# Editing a minibinder against an ABM domain-containing protein

The target, an ABM domain-containing protein from Sordariomycetidae: MHVFFSLAFVFTRIIATMARSNCTDETYYSVSTLNVLPQNVAKVAEFFTRVSEETLKNEPAAQIYKWYKVAGKDQFVYIEQFASEADYRVHQNKSYVQGLYKEYLPYITEPFVFYPVDNTANRTVGGFERL

The starting binder, 93 residues long: SIKKIKKKLLEELIETLDNLPSTDPSSSQDWQIVKHNIRIILSLFKDIGSDDPEESLRQLKRQFKFLKKLMKSVPPEQRKEVKKEVEKLIEEM

Here is the predicted structure of the unmutated complex.
């Protein structure tokens, strides 16, 4: 049945095209930093290992969820991408994220700092991810 | 007393909001996360002071420091609502 293959191919192409061009106004990006007490770097890494595992398990709309210890600082950088802002807000309301905001307080020097990523309809974002 | 200290610190947060410049600082602009953090920390602030007065004071100072930083990230259009939440907490005490 060539009709079925043609429809599936068209839907696949539409989805792939939307994914490649859909870095504009629907995909949601978050970049943030967290400053920690020097003795607590390992503990905060444990917290975010757990949050990353829960996010991977429970949130298929979390497309990028990466964090890095900044060399030479007691600081973490968080790079996140979600299929939509609504999906990002669902993530922020998860028990393991809300629990983190409570649990991490003794270990940090200030709350999360979020960089104002241009998530507007005419967003200035770019780059690639190689699969 | 811890309750008196809490009230004074919460009144200082209101003053911080009232004295913010009309221009929004750019250090943090994700209002919904700022709102979540404020609500969580205010809830913890409310519950401090049950058993250990010295530890309670230490925790109040830490939570106040965090709240004050977060207040500086409240966008102008949201400041009245945040102020009302703090005032409600003072009233409940």
């Amino acid at each position: 049945m060539h009709v079925f293959f043609s429809l599936a191919f068209v839907f696949t192409r539409i989805i792939a095209t939307m994914a490649r061009s859909n870095c504009t106004d629907e995909t949601y990006y978050s970049v943030s930093t967290l400053n920690v007490l020097p003795q607590n770097v390992a503990k905060v890494a444990e917290f975010f290992t757990r949050v990353s595992e829960e996010t991977l398990k429970n949130e298929p709309a979390a497309q990028i969820y990466k964090w890095y210890k900044v060399a030479g600082k007691d600081q973490f950088v968080y790079i996140e991408q979600f299929a939509s802002e609504a999906d990002y807000r669902v993530h922020q309301n998860k028990s393991y994220v809300q629990g983190l905001y409570k649990e991490y307080l003794p270990y940090i020097t200030e709350p999360f700092v979020f960089y104002p990523v241009d998530n507007t309809a005419n967003r200035t974002v770019g780059g690639f991810e190689r699969l | 007393s811890i309750k008196k200290i809490k009230k004074k610190l919460l009144e200082e947060l209101i003053e911080t909001l009232d004295n913010l410049p009309s221009t929004d600082p750019s250090s943090s602009q994700d209002w919904q996360i700022v709102k979540h953090n404020i609500r969580i920390i205010l809830s913890l602030f409310k519950d401090i002071g049950s058993d250990d007065p010295e530890e309670s004071l230490r925790q109040l100072k830490r939570q106040f420091k965090f709240l004050k930083k977060l207040m500086k990230s409240v966008p102008p259009e949201q400041r009245k609502e945040v102020k009302k939440e703090v005032e409600k907490l003072i009233e409940e005490m």

The binder's second helix lies against a helical part of the target that includes Tyr88, Gln92, Tyr101, Lys102 and Leu105. Its third helix reaches from the target's Leu105 and Pro106 to a loop bearing Ile108, Glu110 and Pro111.

All structures and effects on binding here are computed, not measured. Each variant is made from the best design so far, called the parent, and compared with it.

## 1. Phe66His

What does Phe66His do to the predicted strength of the complex? It weakens it.

Phe66, in the binder's third helix, rests against the target's Leu105, Ile108, Glu110 and Pro111. Histidine is smaller and more polar, and probably suits this largely nonpolar patch less well. The variant cannot be placed reliably, so its contacts are unknown.

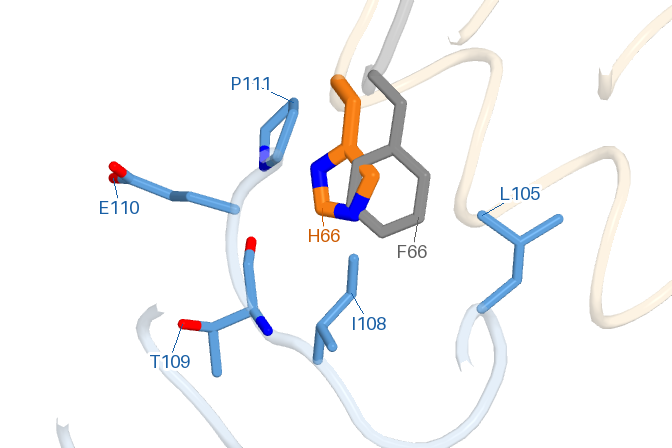
Phe66His beside the target's Leu105 and Ile108 to Pro111, with the old side chain gray, the new one orange and target residues blue. Only one of the repeated predictions is pictured each time, with dashes for its possible hydrogen bonds; the text counts only contacts that most of the models share.

## 2. Arg62Met and Lys69Arg

If the parent acquires Arg62Met and Lys69Arg, which way is binding expected to move? Downward.

In the third helix, Arg62 hydrogen-bonds to the target's backbone at Leu105 and Ile108, and Lys69 forms a salt bridge with the target's Glu110. Methionine cannot donate those hydrogen bonds, whereas arginine keeps lysine's charge. With paired edits and an uncertain binding position, neither can be singled out.

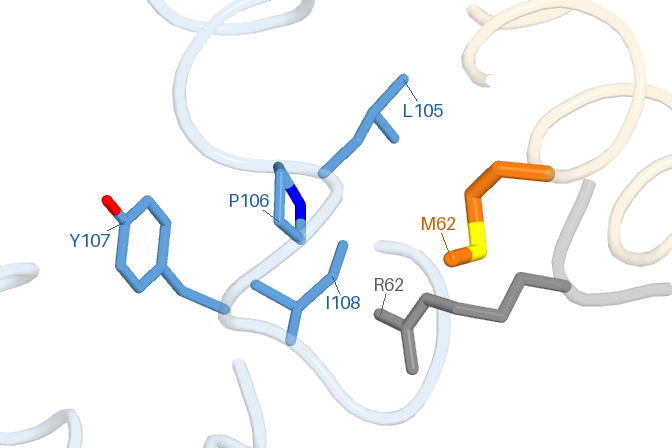
Arg62Met near the target's Leu105, Pro106, Tyr107 and Ile108.

## 3. Leu44Tyr

Is the predicted effect of Leu44Tyr on affinity positive, negative or null? Positive, and large.

Leu44, in the second helix, touches the target's Lys102. Tyrosine instead lies against the target's Leu105 and Pro106, where a broad ring plausibly covers more nonpolar surface. The third helix's contacts change too: Gln59 replaces Arg62 against the target's Pro106, and Gln63 hydrogen-bonds to the backbone of its Leu105. This variant becomes the parent.

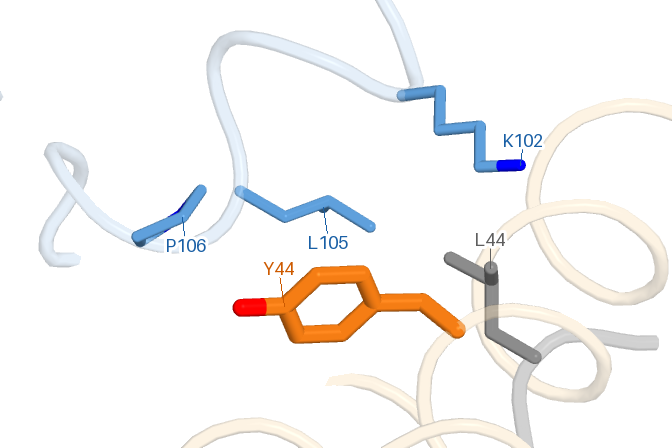
Leu44Tyr with the target's Lys102, Leu105 and Pro106.

## 4. Asn37Asp

Were the binder to carry Asn37Asp, how would it fare? Worse than the parent, by prediction.

Asn37, in the second helix, only grazes the target's Tyr101 and Tyr104, and aspartate grazes its Phe112 and Phe114 instead. The binder's Asp30 gains a hydrogen bond to the target's Tyr28, but Ile40 loses touch with the target's Lys102. An unpaired charge may be costly among these aromatic rings.

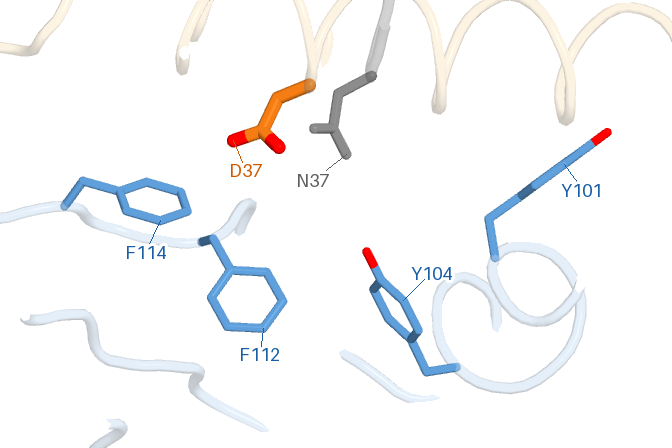
Asn37Asp with the target's Tyr101, Tyr104, Phe112 and Phe114.

## 5. Gln63Leu and Phe66Lys

With Gln63Leu and Phe66Lys, does the binder hold the target any differently? Yes, its predicted hold is far weaker.

No dependable arrangement emerges. Leucine cannot make Gln63's hydrogen bond to the target's backbone, and lysine puts a charge where Phe66 covers the target's Leu105 and adjoining loop. Either edit could be responsible.

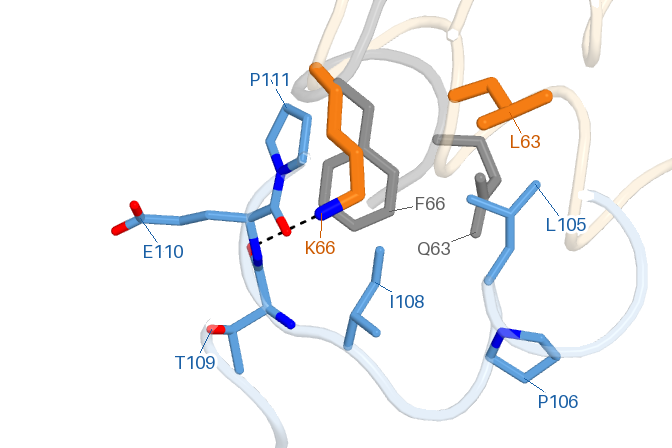
Gln63Leu and Phe66Lys near the target's Leu105, Pro106 and Ile108 to Pro111.

## 6. Leu70Glu

How would you characterise the effect of Leu70Glu on predicted binding? Strongly unfavourable.

Leu70, in the third helix, sits against the target's Pro111, which glutamate scarcely reaches. A carboxylate is probably a poor partner for that nonpolar ring. Elsewhere, the binder's Ser43 gains a hydrogen bond to the target's Lys102, but Ile33 leaves the target's Gln92 and Asp30 approaches its like-charged Glu85.

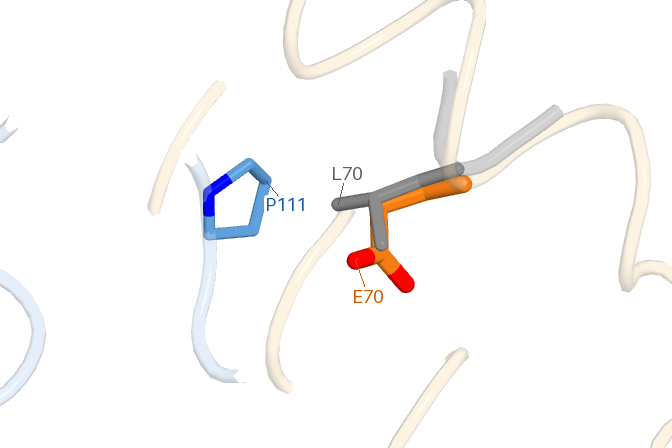
Leu70Glu beside the target's Pro111.

## 7. Leu70Met

What does Leu70Met do to the computed strength of the complex? Nothing notable.

Methionine keeps the contact with the target's Pro111, and the binder's Asn37 settles against the target's Tyr101. Taken with glutamate, this suggests that nonpolar character matters more here than exact shape. The parent keeps leucine.

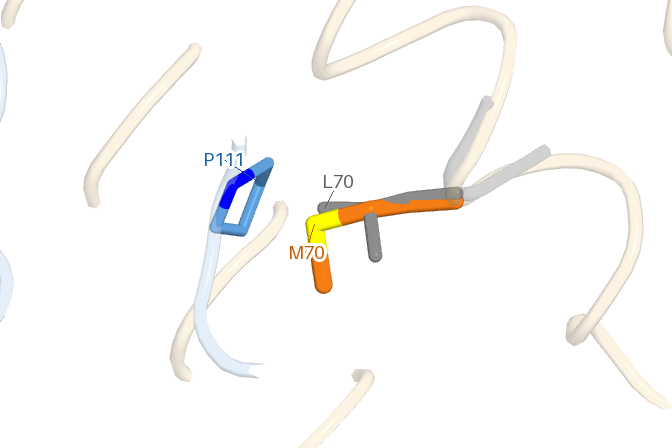
Leu70Met beside the target's Pro111.

## 8. Tyr44Glu and Phe66Tyr

If the parent takes on Tyr44Glu and Phe66Tyr, where does predicted binding go? Down.

Glu44 forms a salt bridge with the target's Lys102 and still touches its Leu105, but leaves Pro106. Tyr66 keeps phenylalanine's contacts and adds hydrogen bonds to the target's backbone. The binder's Arg62 and Lys65 gain contacts, while Gln59 and Gln63 lose theirs. The new polar bonds apparently fail to offset the losses, though the edits cannot be judged separately.

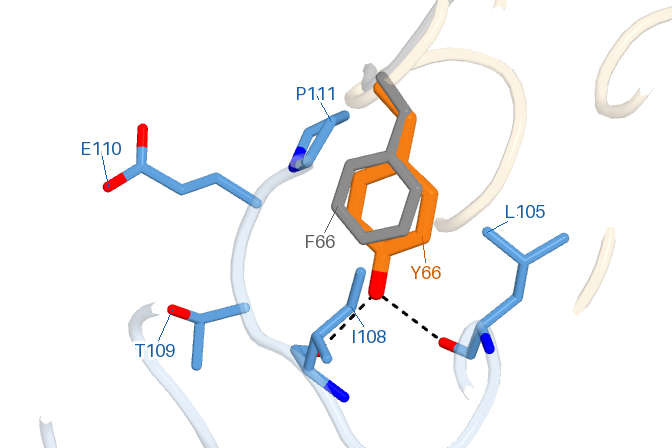
Phe66Tyr with the target's Leu105 and Ile108 to Pro111.

## 9. Ile40Arg and Phe66Trp

Do Ile40Arg and Phe66Trp have a positive, negative or null effect on modelled affinity? Strongly negative.

Ile40, in the second helix, nestles against the target's Gln98, Tyr101 and Lys102. Arginine would bring a positive charge near that lysine, and tryptophan may be too bulky for Phe66's place. Both remain conjectures, since the variant has no trustworthy position on the target.

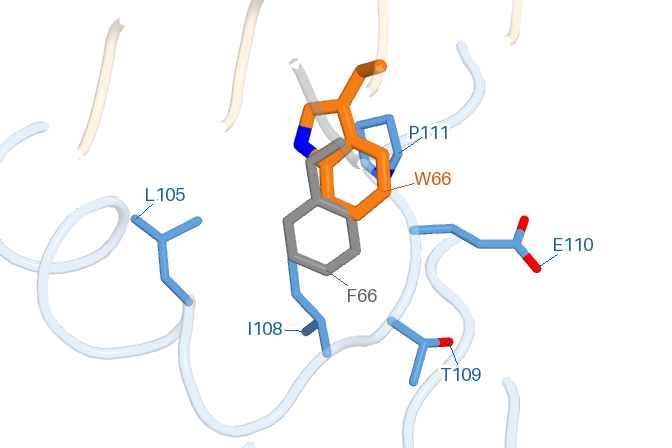
Phe66Trp near the target's Leu105 and Ile108 to Pro111.

## 10. Tyr44Asp and Leu70Tyr

How would a binder carrying Tyr44Asp and Leu70Tyr compare with the parent? It is predicted to fare far worse.

Asp44 gives up the target's Leu105 and Pro106 for a salt bridge with its Lys102, while Tyr70 stays against its Pro111. The binder's Arg62 gains a backbone hydrogen bond, but Gln59 and Gln63 again disengage. The resemblance to variant 8 points toward the lost ring at 44, without clearing Tyr70.

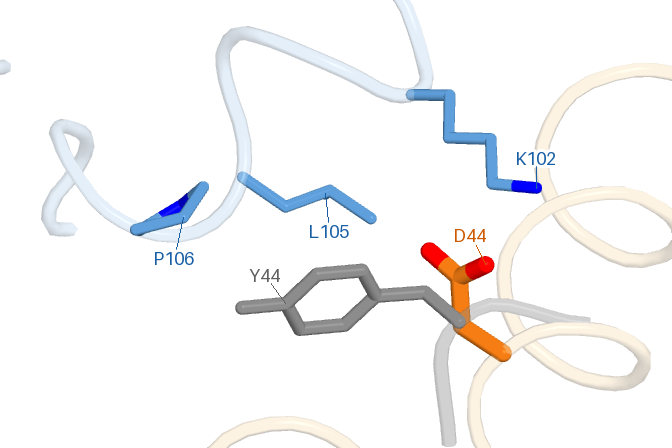
Tyr44Asp with the target's Lys102, Leu105 and Pro106.

## 11. Phe66His

If Phe66His goes into the current parent, which has Tyr44, does its hold change? Yes, it is predicted to loosen.

This time the contacts can be read. Histidine still touches the target's loop from Ile108 to Pro111 but loses its Leu105. Phenylalanine's value may lie in spanning both loop and helix with a nonpolar ring.

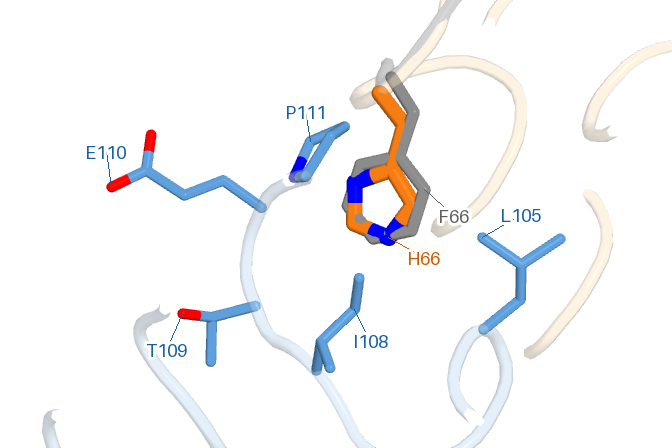
Phe66His with the target's Leu105 and Ile108 to Pro111.

## 12. His36Asn

How is His36Asn best described in terms of predicted binding? Favourable: binding improves.

His36, in the second helix, hydrogen-bonds to the target's Asn93 and Gln98. The smaller asparagine keeps only the bond to Gln98, so the contacts do not explain the gain. This variant becomes the parent.

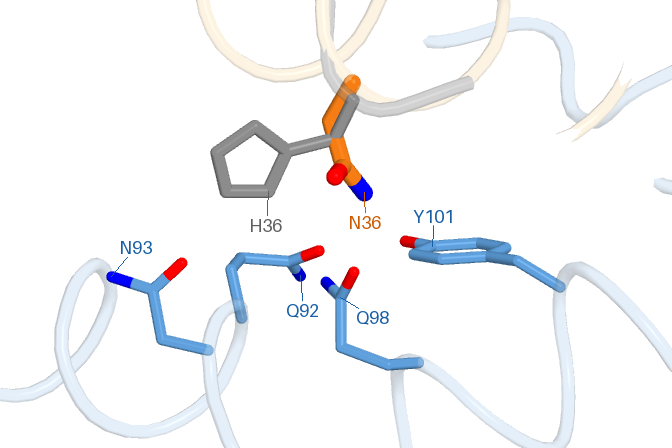
His36Asn with the target's Gln92, Asn93, Gln98 and Tyr101.

## 13. Ile40Leu

What does Ile40Leu do to the modelled complex? It weakens it.

Isoleucine touches the target's Tyr101 and Lys102, whereas leucine reaches only Tyr101. The two are equal in size and similarly nonpolar, so the likely cause is shape: isoleucine branches closer to the backbone.

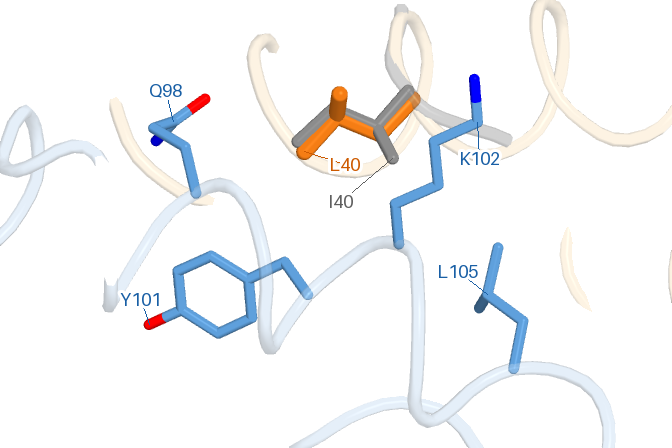
Ile40Leu with the target's Gln98, Tyr101, Lys102 and Leu105.

## 14. Gln63Ser

Should the parent acquire Gln63Ser, which way would predicted binding move? Downward.

Serine seems too short for glutamine's hydrogen bond to the backbone of the target's Leu105, and makes no lasting contact. The binder's Gln59 also leaves the target's Pro106. New backbone bonds from Arg62, and Asn37 meeting the target's Tyr101, apparently do not compensate.

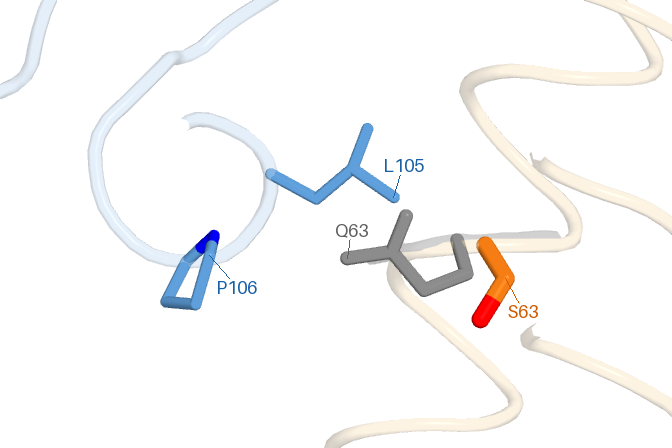
Gln63Ser near the target's Leu105 and Pro106.

## 15. Ser27Pro

Is the computed effect of Ser27Pro on affinity positive, negative or null? Essentially null.

Position 27 lies in a binder loop, and neither residue engages the target steadily. Proline restricts the backbone, which this loop appears to tolerate. The edit is not kept.

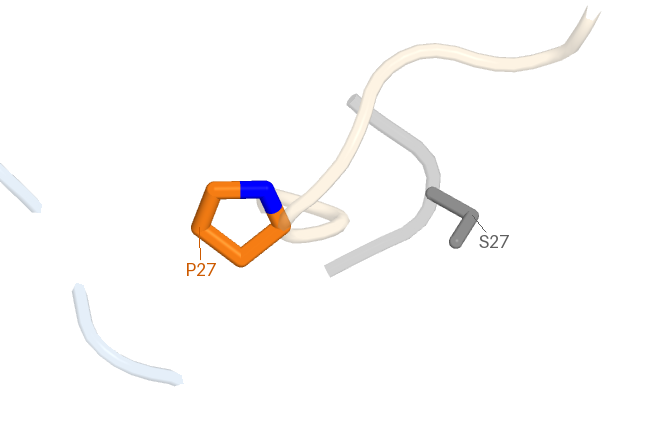
Ser27Pro, with the old binder laid onto the new pose and no target residue near enough to draw.

## 16. Gln29Ile

Were the binder to carry Gln29Ile, how would it fare? It is expected to be on par with the parent.

Gln29, in the same loop, hydrogen-bonds to the backbone of the target's Phe114, while isoleucine makes no stable contact. That bond seems to be worth little, perhaps because water can replace it. The parent is unchanged.

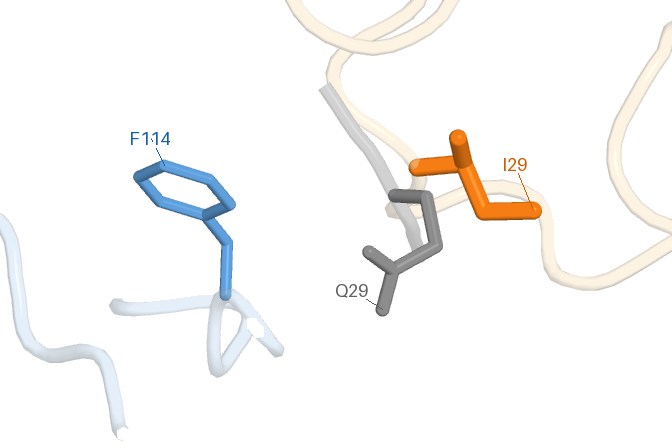
Gln29Ile near the target's Phe114.

## 17. Glu11Asp and Asn37Gln

With Glu11Asp and Asn37Gln swapped in, does the binder hold on any differently? Yes, it is predicted to hold on better.

Position 11, in the first helix, has no steady target contact before or after. Gln37 stays neutral and just brushes the target's Tyr104, where asparagine also brushes its Tyr101. A new salt bridge between the binder's Asp47 and the target's Lys102 may explain the gain, but neither edit can take sole credit. Both pass into the parent.

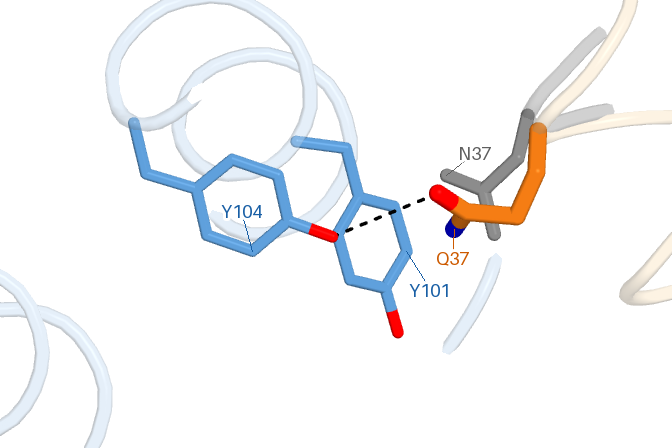
Asn37Gln with the target's Tyr101 and Tyr104.

## 18. Thr16Asp and Gln59Leu

How would you describe the predicted effect of Thr16Asp and Gln59Leu on binding? Unfavourable.

Position 16, in the first helix, makes no lasting target contact either way, and Leu59 touches the target's Pro106 as glutamine does. The binder's Gln32 and Ile40 gain contacts, but Gln63 loses its hydrogen bond to the target's Leu105 backbone. That loss may matter, as variant 14 suggests, though which edit causes it is unclear.

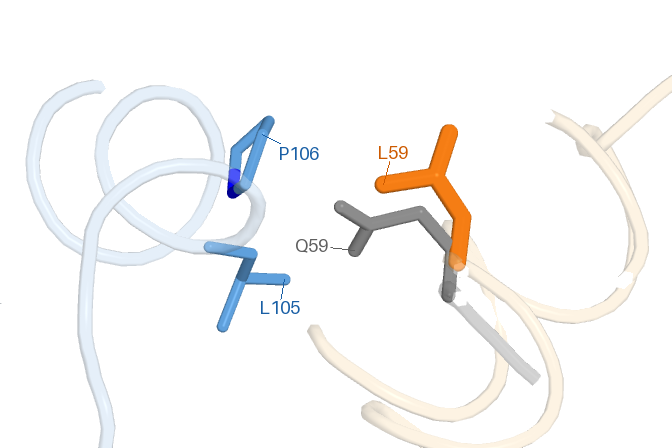
Gln59Leu with the target's Leu105 and Pro106.

## 19. Ile33Asn

What does Ile33Asn do to the predicted strength of the complex? It weakens it greatly.

Ile33, early in the second helix, fits among the target's Tyr88, Gln92 and Phe114. A polar amide in this largely aromatic setting probably removes a hydrophobic anchor, although the variant's placement is too uncertain to show it.

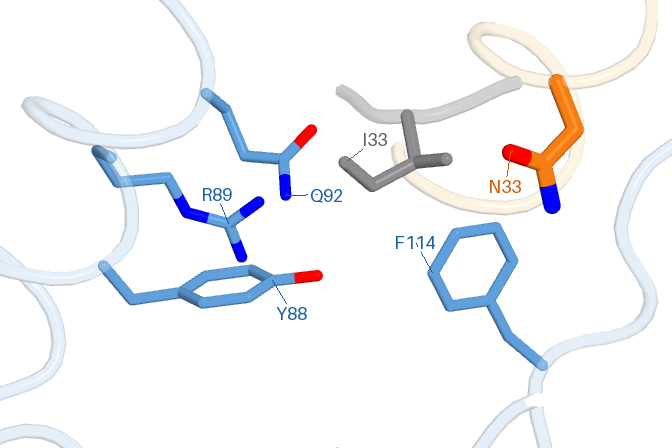
Ile33Asn, laid onto the earlier design's pose, with the target's Tyr88, Arg89, Gln92 and Phe114.

## What this target wants from a binder

The best design overall is variant 17, carrying Glu11Asp, His36Asn, Asn37Gln and Leu44Tyr. It is predicted to bind far better than the start, with a confidently modelled interface.

Its sequence: SIKKIKKKLLDELIETLDNLPSTDPSSSQDWQIVKNQIRIILSYFKDIGSDDPEESLRQLKRQFKFLKKLMKSVPPEQRKEVKKEVEKLIEEM

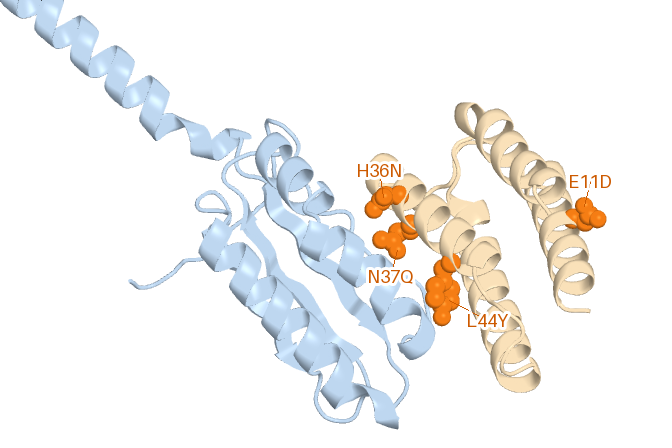
The whole final complex, with the target pale blue, the binder pale orange and side chains that differ from the start as orange spheres.

The predictions favor nonpolar and aromatic anchors on the binder's second and third helices. Ile33 meets the target's Tyr88 and Phe114, Ile40 its Tyr101 and Lys102, and Tyr44, the largest gain, its Lys102, Leu105 and Pro106. Phe66 spans the target's Leu105 and adjoining loop, while leucine or methionine at 70 covers its Pro111.

Around these anchors, the predictions favor Gln63 reaching the target's Leu105 backbone, asparagine at 36 and a neutral amide at 37. The binder's Asp30, Asp47 and Lys69 pair with the target's Arg89, Lys102 and Glu110 respectively, although none is tested alone. Loop positions 27 and 29 appear tolerant.

The predictions argue against polar replacements at 33, 66 and 70, aspartate at 37, leucine at 40 and a shortened side chain at 63. Trading the ring at 44 for a salt bridge also looks unpromising, though that evidence comes only from paired edits.